# Substitutions across the interface of a minibinder for a bacteriophage-related protein

Target, a bacteriophage-related protein from Pseudomonadota: MKQFGSLAAFAAEITALEAGVVFQLEKGLEAVAVKIEKTAKEEIGEYQEAVGPFPAWEELADSTKADRVRKGYTENDPLLRSGELRDSISHETKGLEAVIGSDSDIAVYQEMGTAKIPPRPFLGPAVEHNHEAIRKIVGGAVVTGLLGGGSIPASLEYDHEI

Starting design, a minibinder of 73 residues: MFESEEEVIKKALKELKKSGSDNSKDILSIALFVYIANRMEYEYKDGYYHITLKASAKEIIEFLKEFIKELLQ

Co-folded model of the target and the binder:
Amino acid sequence: MKQFGSLAAFAAEITALEAGVVFQLEKGLEAVAVKIEKTAKEEIGEYQEAVGPFPAWEELADSTKADRVRKGYTENDPLLRSGELRDSISHETKGLEAVIGSDSDIAVYQEMGTAKIPPRPFLGPAVEHNHEAIRKIVGGAVVTGLLGGGSIPASLEYDHEI
Amino acid sequence: MFESEEEVIKKALKELKKSGSDNSKDILSIALFVYIANRMEYEYKDGYYHITLKASAKEIIEFLKEFIKELLQ
């Protein structure tokens, strides 16, 4: 009985919280973009196993490994020679959209592959690795907006198992 | 293949009751997380991943109001 009255009162009041929810959602999407960008940058320079729809990276060809060793790179540092690629990864958020990626044509060629170069995706895997974190950040942002910035109860900390 | 939004929420409520929690906030939180998860969209385009929440704050609030209305029936 009390719980129904309290819940109905909450429902009547939450319309006034819209502006706070908007603000927190925008912050949440920025946090999502930052996390994905960080993950993508960390993947450059390490071999990636398959994840979701994205294939594992092939090892560097033997001639490529030898050239990298001669120039002071480690034998198995994929894409590390192109620190410019790592540095080109950026993000932007606007409203309820986050955009993470690179203007570099090399980024597209590595992500999708070409007739001669197998795919070496790094953006797709960064998103796939972070699905749980994305849901937690966005859901937590809404809860924070609804609670007026109060602490989030442990029961609202979403597990990826539903 | 995909369970309905209602079926996912019912499963979550069952697990919550099994844990001994019977809090209205917990029920609303599960409904909210499912609602948001079903409305996150991902698209790779021209070197960029676009991640979009296809629900406005107004729509989220209306969903919660309707969900509470159904709970009180």
């Amino acid at each position: 009985m009390k719980q129904f009255g309290s819940l109905a009162a909450f429902a009547a009041e939450i319309t006034a919280l819209e502006a706070g929810v908007v603000f927190q959602l925008e912050k949440g999407l920025e946090a999502v973009a930052v996390k994905i960008e960080k993950t993508a940058k960390e993947e450059i320079g390490e071999y990636q196993e398959a994840v979701g729809p994205f294939p594992a990276w092939e090892e560097l060809a033997d001639s490529t490994k030898a050239d990298r060793v001669r120039k002071g790179y480690t034998e198995n540092d994929p894409l590390l020679r192109s620190g410019e690629l790592r540095d080109s990864i950026s993000h932007e958020t606007k409203g309820l959209e986050a955009v993470i990626g690179s203007d570099s044509d090399i980024a597209v060629y590595q992500e999708m592959g070409t007739a001669k170069i197998p795919p070496r995706p790094f953006l797709g895997p960064a998103v796939e690795h972070n699905h749980e974190a994305i849901r937690k950040i966005v859901g937590g942002a809404v809860v924070t907006g609804l609670l007026g910035g109060g602490s989030i109860p442990a029961s609202l900390e979403y597990d990826h198992e539903i | 293949m995909f369970e309905s939004e209602e079926e996912v929420i019912k499963k979550a409520l069952k697990e919550l009751k099994k844990s001994g929690s019977d809090n209205s906030k917990d029920i609303l939180s599960i409904a909210l997380f499912v609602y948001i998860a079903n409305r996150m969209e991902y698209e790779y385009k021209d070197g960029y991943y676009h991640i979009t929440l296809k629900a406005s704050a107004k729509e989220i609030i209306e969903f919660l109001k309707e969900f509470i209305k159904e709970l009180l029936q």

The site combined an exposed β-strand with neighboring helices. Strand 2 of the binder paired with the backbone of target residues Leu96 to Ser102, while strand 1 reached target Glu111, Met112, Val127 and His131. Binder helix 2 lay against the target helix bearing Arg135, Val138 and Val142, and binder helix 3 followed the target helix running through Leu7, Ile14 and Val21.

All structures and binding effects were computed, and none was tested experimentally. Each variant was made from the best design so far and compared with it, and substitutions were carried forward only when they improved predicted binding.

## The helical face

The substitution S24I replaced a serine in binder helix 2 that had formed a hydrogen bond with target Gln3. It was predicted to make the binder tighter than the starting design. Ile24 gave up the hydrogen bond and rested against target Leu7 and Ile152, while binder Ile51 gained contact with target Val127. Covering nonpolar surface was probably worth more than a polar interaction for which water could compete. S24I was carried forward.

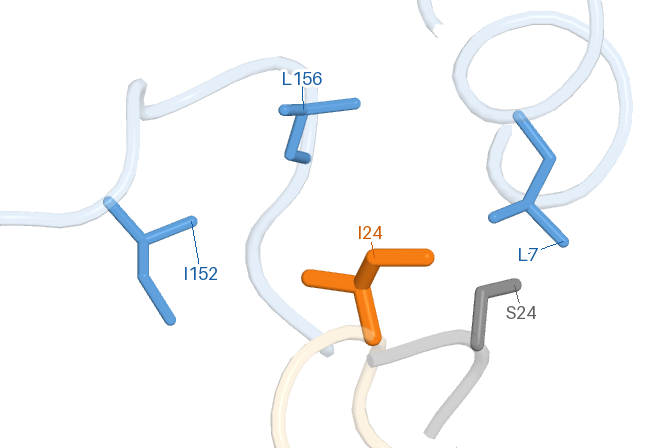
S24I near target Leu7, Ile152 and Leu156, with the earlier binder superimposed on the new pose, the old side chain in gray, the new one in orange and target residues in blue. Dashes in these pictures mark polar contacts in a single prediction; some don't hold up in repeat predictions, and the text doesn't count them.

K58R changed a lysine in binder helix 3 that only grazed target Glu18. With K58R in place, the modeled binder appeared to match the best design so far. Arg58 formed a salt bridge with Glu18, but the cost of desolvating the charges and ordering a long side chain may have offset the attraction.

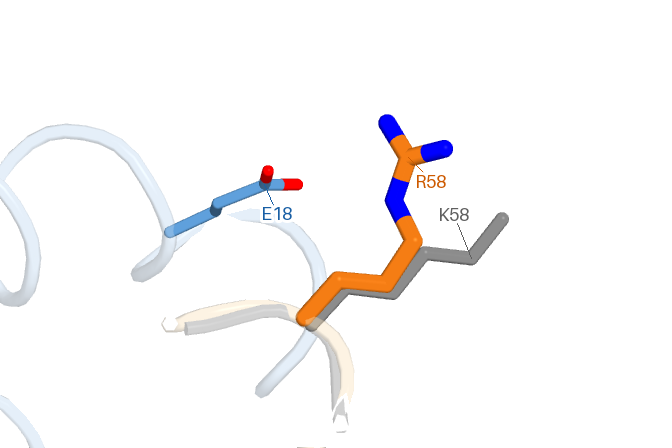
K58R beside target Glu18.

In binder helix 2, Leu32 lay against target Val142. The L32F variant, built from the best design so far, was predicted to be the weaker binder. Phe32 touched target Gly139, Val142 and Val143, while binder Ile51 lost its contact with target Val127. The rigid ring may have been too bulky to sit between the helices without disturbing packing elsewhere, and Leu32 was retained.

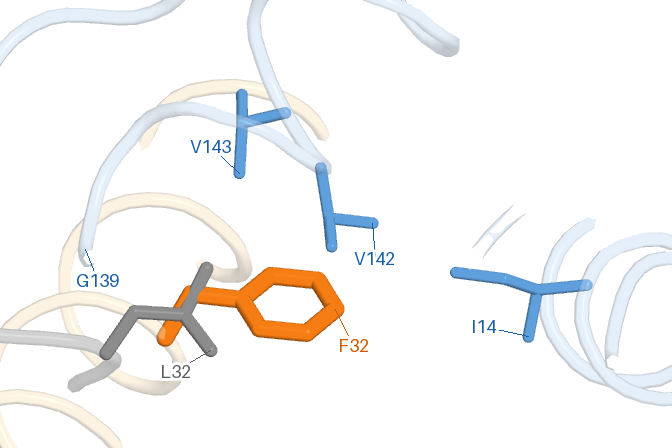
L32F among target Ile14, Gly139, Val142 and Val143.

L32I/L64F altered the same leucine together with Leu64 of binder helix 3, which made only glancing contact with target Ile14, Val142 and Leu146. After these substitutions, computed affinity held. Ile32 reached target Val142, Val143 and Leu147, Phe64 merely brushed Ile14 and Leu146, and binder His50 gained packing against target Glu97. An aliphatic residue of leucine's size seemed acceptable at position 32, although it was not examined alone.

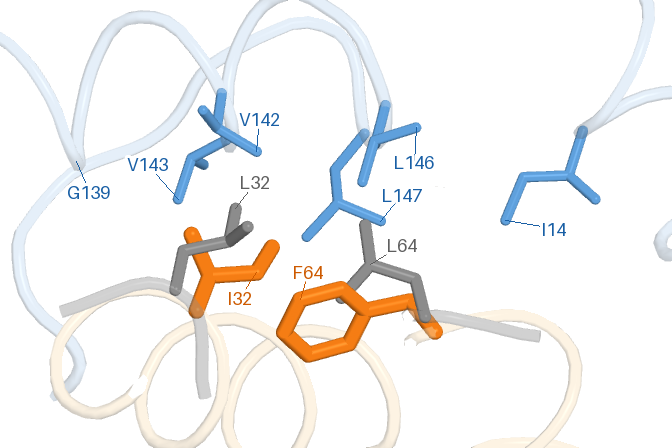
L32I/L64F with target Ile14, Gly139, Val142, Val143, Leu146 and Leu147.

I68V shortened a side chain of binder helix 3 that contacted target Leu7, Phe10 and Ala11. By prediction, it left the binder neither tighter nor looser than the best design so far. Val68 kept only the contact with Phe10, suggesting that a smaller hydrophobic residue was sufficient here.

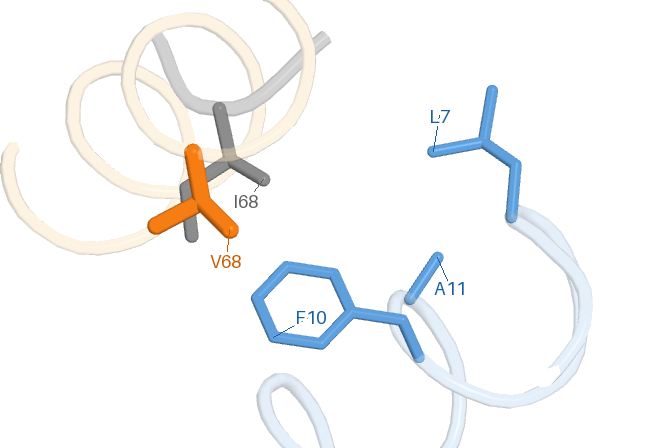
I68V facing target Leu7, Phe10 and Ala11.

## The paired strand and the adjoining helix

Y48F removed the hydroxyl from Tyr48 in binder strand 2. This tyrosine lay along target Val99 to Asp103 and formed hydrogen bonds with the backbone and side chain of Asp103. With Y48F in place, the binder appeared to equal the best design so far in predicted affinity. Phe48 preserved the packing without the hydrogen bonds, which therefore seemed to add little net stability.

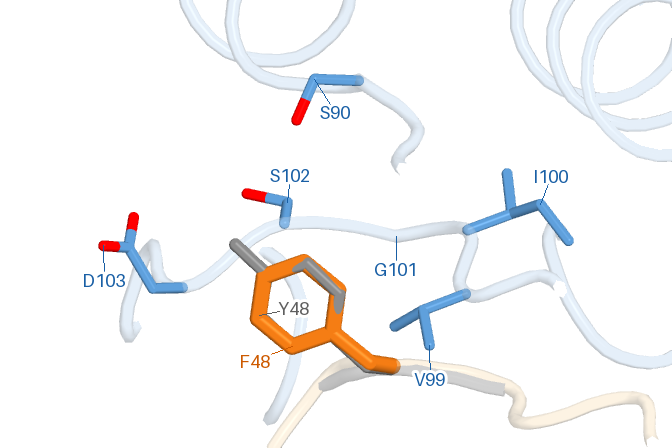
Y48F with target Ser90, Val99, Ile100, Gly101, Ser102 and Asp103.

L64A truncated the helix 3 leucine that skirted target Ile14, Val142 and Leu146. Built from the best design so far, this variant was computed to be neither stronger nor weaker. Ala64 remained at the fringe of Ile14 and Leu146, and binder His50 gained packing against target Glu97. The leucine had probably buried too little target surface for its removal to matter.

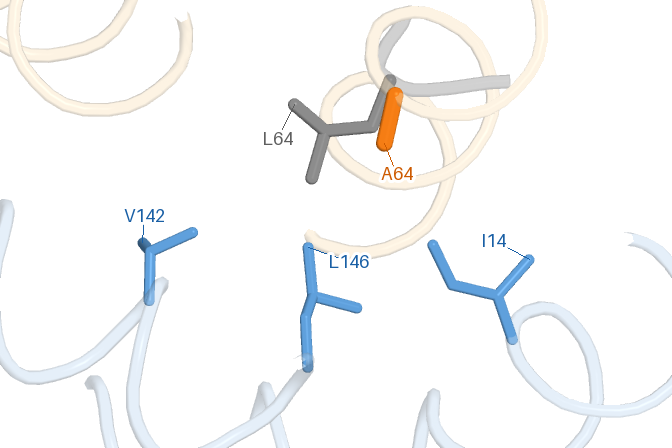
L64A near target Ile14, Val142 and Leu146.

T52F placed an aromatic ring in binder strand 2, where threonine had lightly touched target Leu96 and Glu97. Predicted affinity was essentially unchanged as a result. Phe52 leaned on Glu97, and binder Phe33 gained contact with target Leu156. A ring laid against a charged residue presumably offered little hydrophobic benefit.

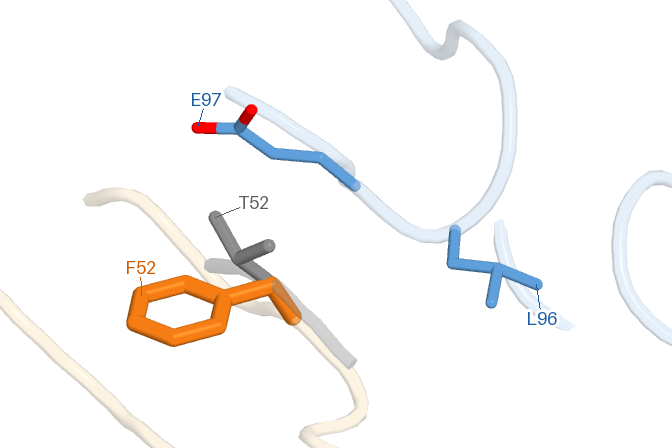
T52F beside target Leu96 and Glu97.

A55G removed a methyl group from the binder loop after strand 2, where alanine made marginal contact with target Leu96. The modeled binder was likely no tighter or looser than the best design so far. Gly55 stayed similarly peripheral. Elsewhere, binder Lys25 gained contacts with target Val143 and Leu147, and binder Ile68 lost target Ala11, shifts with no evident net effect.

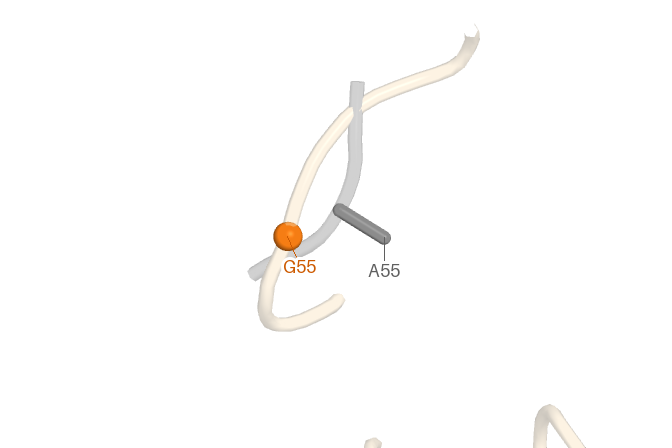
A55G, with no target residue near enough to be drawn.

Y48S/I51L changed two residues of binder strand 2. Tyr48 had covered target Val99 to Asp103, while Ile51 had contacted target Ile100 and Val127 and formed a backbone hydrogen bond with Ala98. With both substitutions in place, the binder was predicted to match the best design so far. Ser48 only skimmed the target strand and lost the bonds to Asp103, whereas Leu51 kept the backbone bond and packed against target Ile36. Backbone pairing and an aliphatic residue at position 51 may have sufficed to hold the strand.

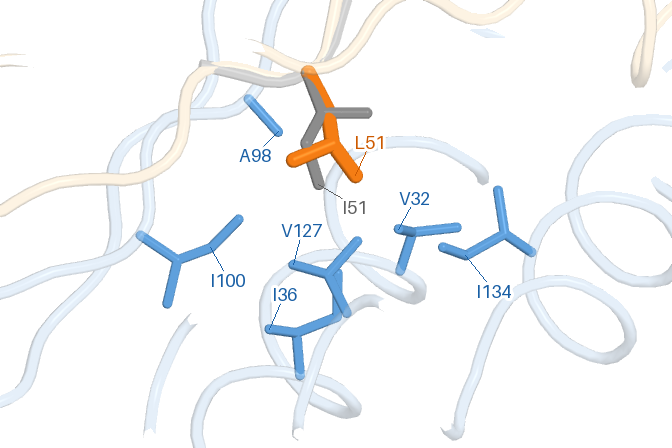
I51L among target Val32, Ile36, Ala98, Ile100, Val127 and Ile134.

Ile61 of binder helix 3 sat against target Ile14 and Glu18. The I61M variant was derived from the best design so far and was neither stronger nor weaker in the prediction. Met61 additionally reached target Thr15, Leu17 and Val21, but binder Lys65 lost its hydrogen bond to Thr15. That loss, or the flexibility of methionine, may have balanced the broader packing.

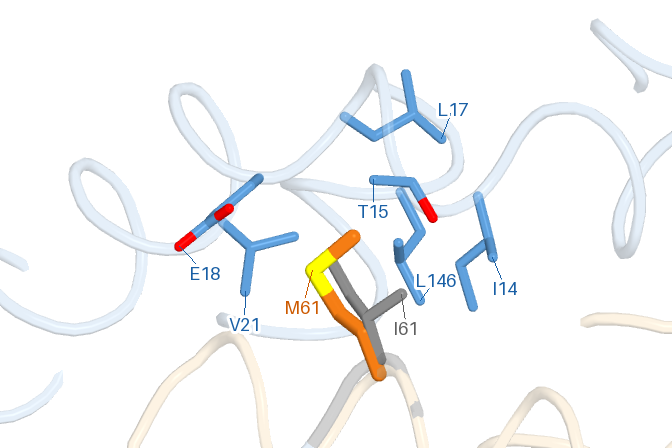
I61M with target Ile14, Thr15, Leu17, Glu18, Val21 and Leu146.

L64F, this time alone, enlarged the binder leucine that loosely bordered target Ile14, Val142 and Leu146. Computed affinity held steady. Phe64 settled against target Phe10, Ile14, Leu146 and Leu147, while binder Leu28 lost contact with Phe10. The ring may simply have traded one hydrophobic contact for another. Together with L64A, this suggested that side-chain size mattered little at position 64.

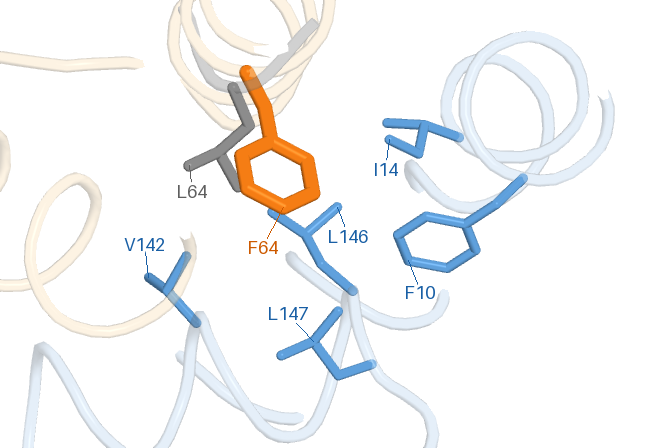
L64F among target Phe10, Ile14, Val142, Leu146 and Leu147.

## Charged residues on the target helices

F33D/K58H altered binder helices 2 and 3. Phe33 had lain against target Glu132, Arg135 and Lys136, and Lys58 had scarcely reached target Glu18. The pair was predicted to make the binder far tighter than the best design so far. Asp33 packed against Arg135 and formed a salt bridge with it, while His58 packed against Glu18 and formed a hydrogen bond. Binder Ile36 also took over from binder Ala37 in contacting Arg135.

A carboxylate plausibly suited this charged, largely basic patch better than a phenyl ring, although the comparison could not divide the gain between the two substitutions. Both were carried forward alongside S24I.

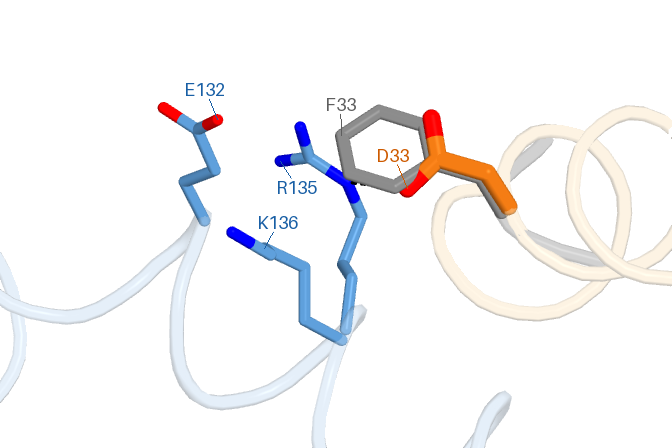
F33D facing target Glu132, Arg135 and Lys136.

## The face of the binder sheet

Y49Q replaced a tyrosine in binder strand 2 that contacted target Leu123, Gly124 and Val127 and paired through its backbone with Ile100. With Y49Q in place, the modeled binder appeared to be on a par with the best design so far. Gln49 retained the backbone bond and the Val127 contact, although binder Ile51 no longer reached Val127. The aromatic ring thus seemed dispensable when a neutral side chain took its place.

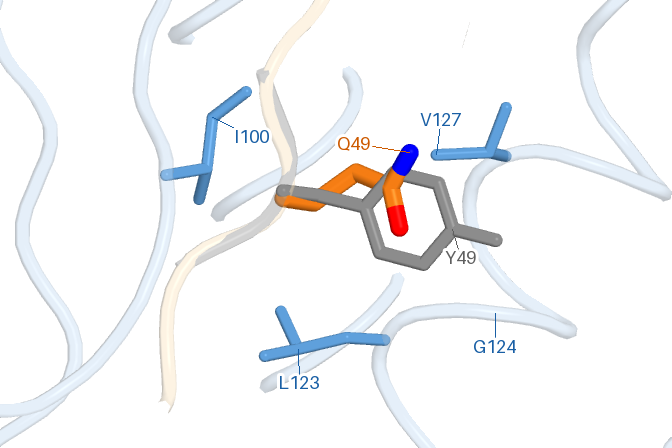
Y49Q with target Ile100, Leu123, Gly124 and Val127.

Y49E/I51R changed the same tyrosine along with binder Ile51, which lay against target Val32, Ile100 and Val127. Built from the best design so far, this variant was the weaker predicted binder. Both new residues kept their backbone hydrogen bonds and touched Val127, but their other packing contacts disappeared, and binder Tyr42 lost target Val127 and Ile134. Placing charges against a nonpolar surface probably carried a desolvation penalty, though neither substitution could be singled out.

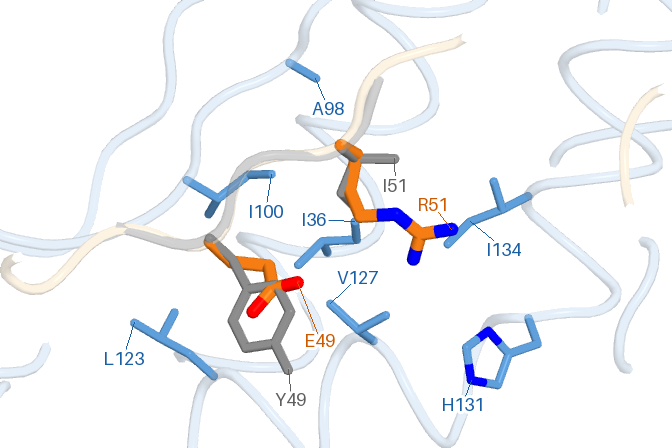
Y49E/I51R with target Ile36, Ala98, Ile100, Leu123, Val127, His131 and Ile134.

Y44L/I51F again replaced the isoleucine facing target Val32, Ile100 and Val127, together with Tyr44 of binder strand 1, which contacted target Glu111 and Met112. As a result, predicted affinity decreased. Leu44 kept only Glu111. Phe51 preserved the backbone bond and touched target Leu29, Val32, Ala33, Ile36, Ala98 and Ile100, but not Val127, and binder Leu53 lost target Leu25. Crowding by the ring, loss of the Met112 contact, or both could have been responsible.

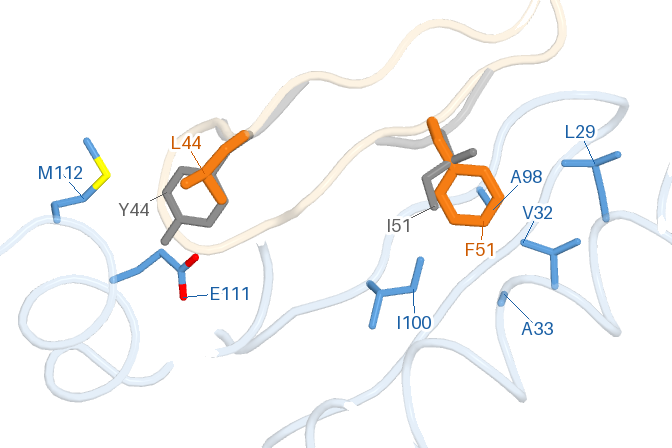
Y44L/I51F with target Leu29, Val32, Ala33, Ala98, Ile100, Glu111 and Met112.

## The patch around target Arg135

D33Q substituted a neutral amide for the binder aspartate that formed a salt bridge with target Arg135. It was predicted to make the binder looser than the best design so far. Gln33 touched target Arg135 and Lys136 but formed no salt bridge. Binder Leu32 and Leu53 also lost target Gly139 and Leu25, respectively, while binder Lys25 gained target Val143. Because His58 was unchanged, the result supported a contribution from Asp33 itself, probably through its charge.

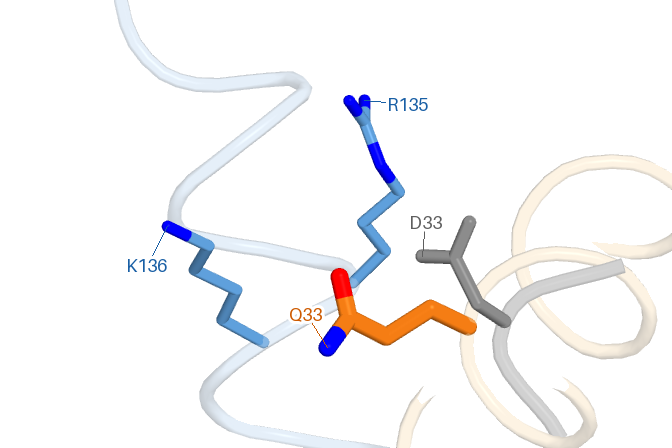
D33Q beside target Arg135 and Lys136.

## The interface as a whole

The best design overall carried S24I/F33D/K58H. It was predicted to bind far better than the starting design, and its interface was modeled with confidence.

Final design: MFESEEEVIKKALKELKKSGSDNIKDILSIALDVYIANRMEYEYKDGYYHITLKASAHEIIEFLKEFIKELLQ

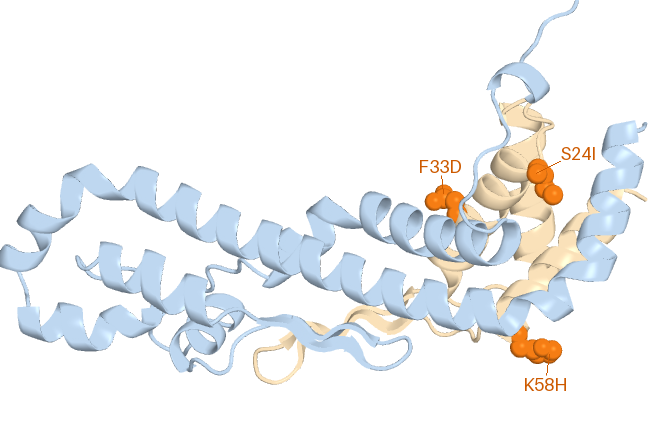
The whole final complex, with the target in pale blue, the binder in pale orange and the side chains changed by S24I/F33D/K58H as orange spheres.

The predictions favored a binder that extended the target's sheet and laid hydrophobic side chains against the adjacent helices. Binder Gly47, Tyr49, Ile51 and Leu53 paired through their backbones with target Ser102, Ile100, Ala98 and Leu96, flanked by binder Tyr42 and Tyr44. On the helical face, binder Ile24, Leu28, Ile68 and Leu72 covered the region around target Leu7 and Phe10, binder Ile61 met target Ile14, and binder Leu32, Ile36 and Ile60 covered the region around target Val138 and Val142.

The preferred side chains were a hydrophobic residue at binder position 24, medium-sized aliphatic residues at 32 and 51, and an aspartate at 33 opposite target Arg135. Histidine at 58 supplied a polar partner for target Glu18, although its separate contribution remained unresolved. Binder positions 48, 52, 55, 61, 64 and 68 tolerated the substitutions examined without benefit, as did position 49 with glutamine.

The predictions argued against phenylalanine at binder position 32 and against removing the charge at 33. They also disfavored charges introduced together at 49 and 51, and phenylalanine at 51 combined with leucine at 44. Added contacts alone often brought no predicted gain, and the favored designs matched the local polarity of the target while largely preserving the surrounding packing.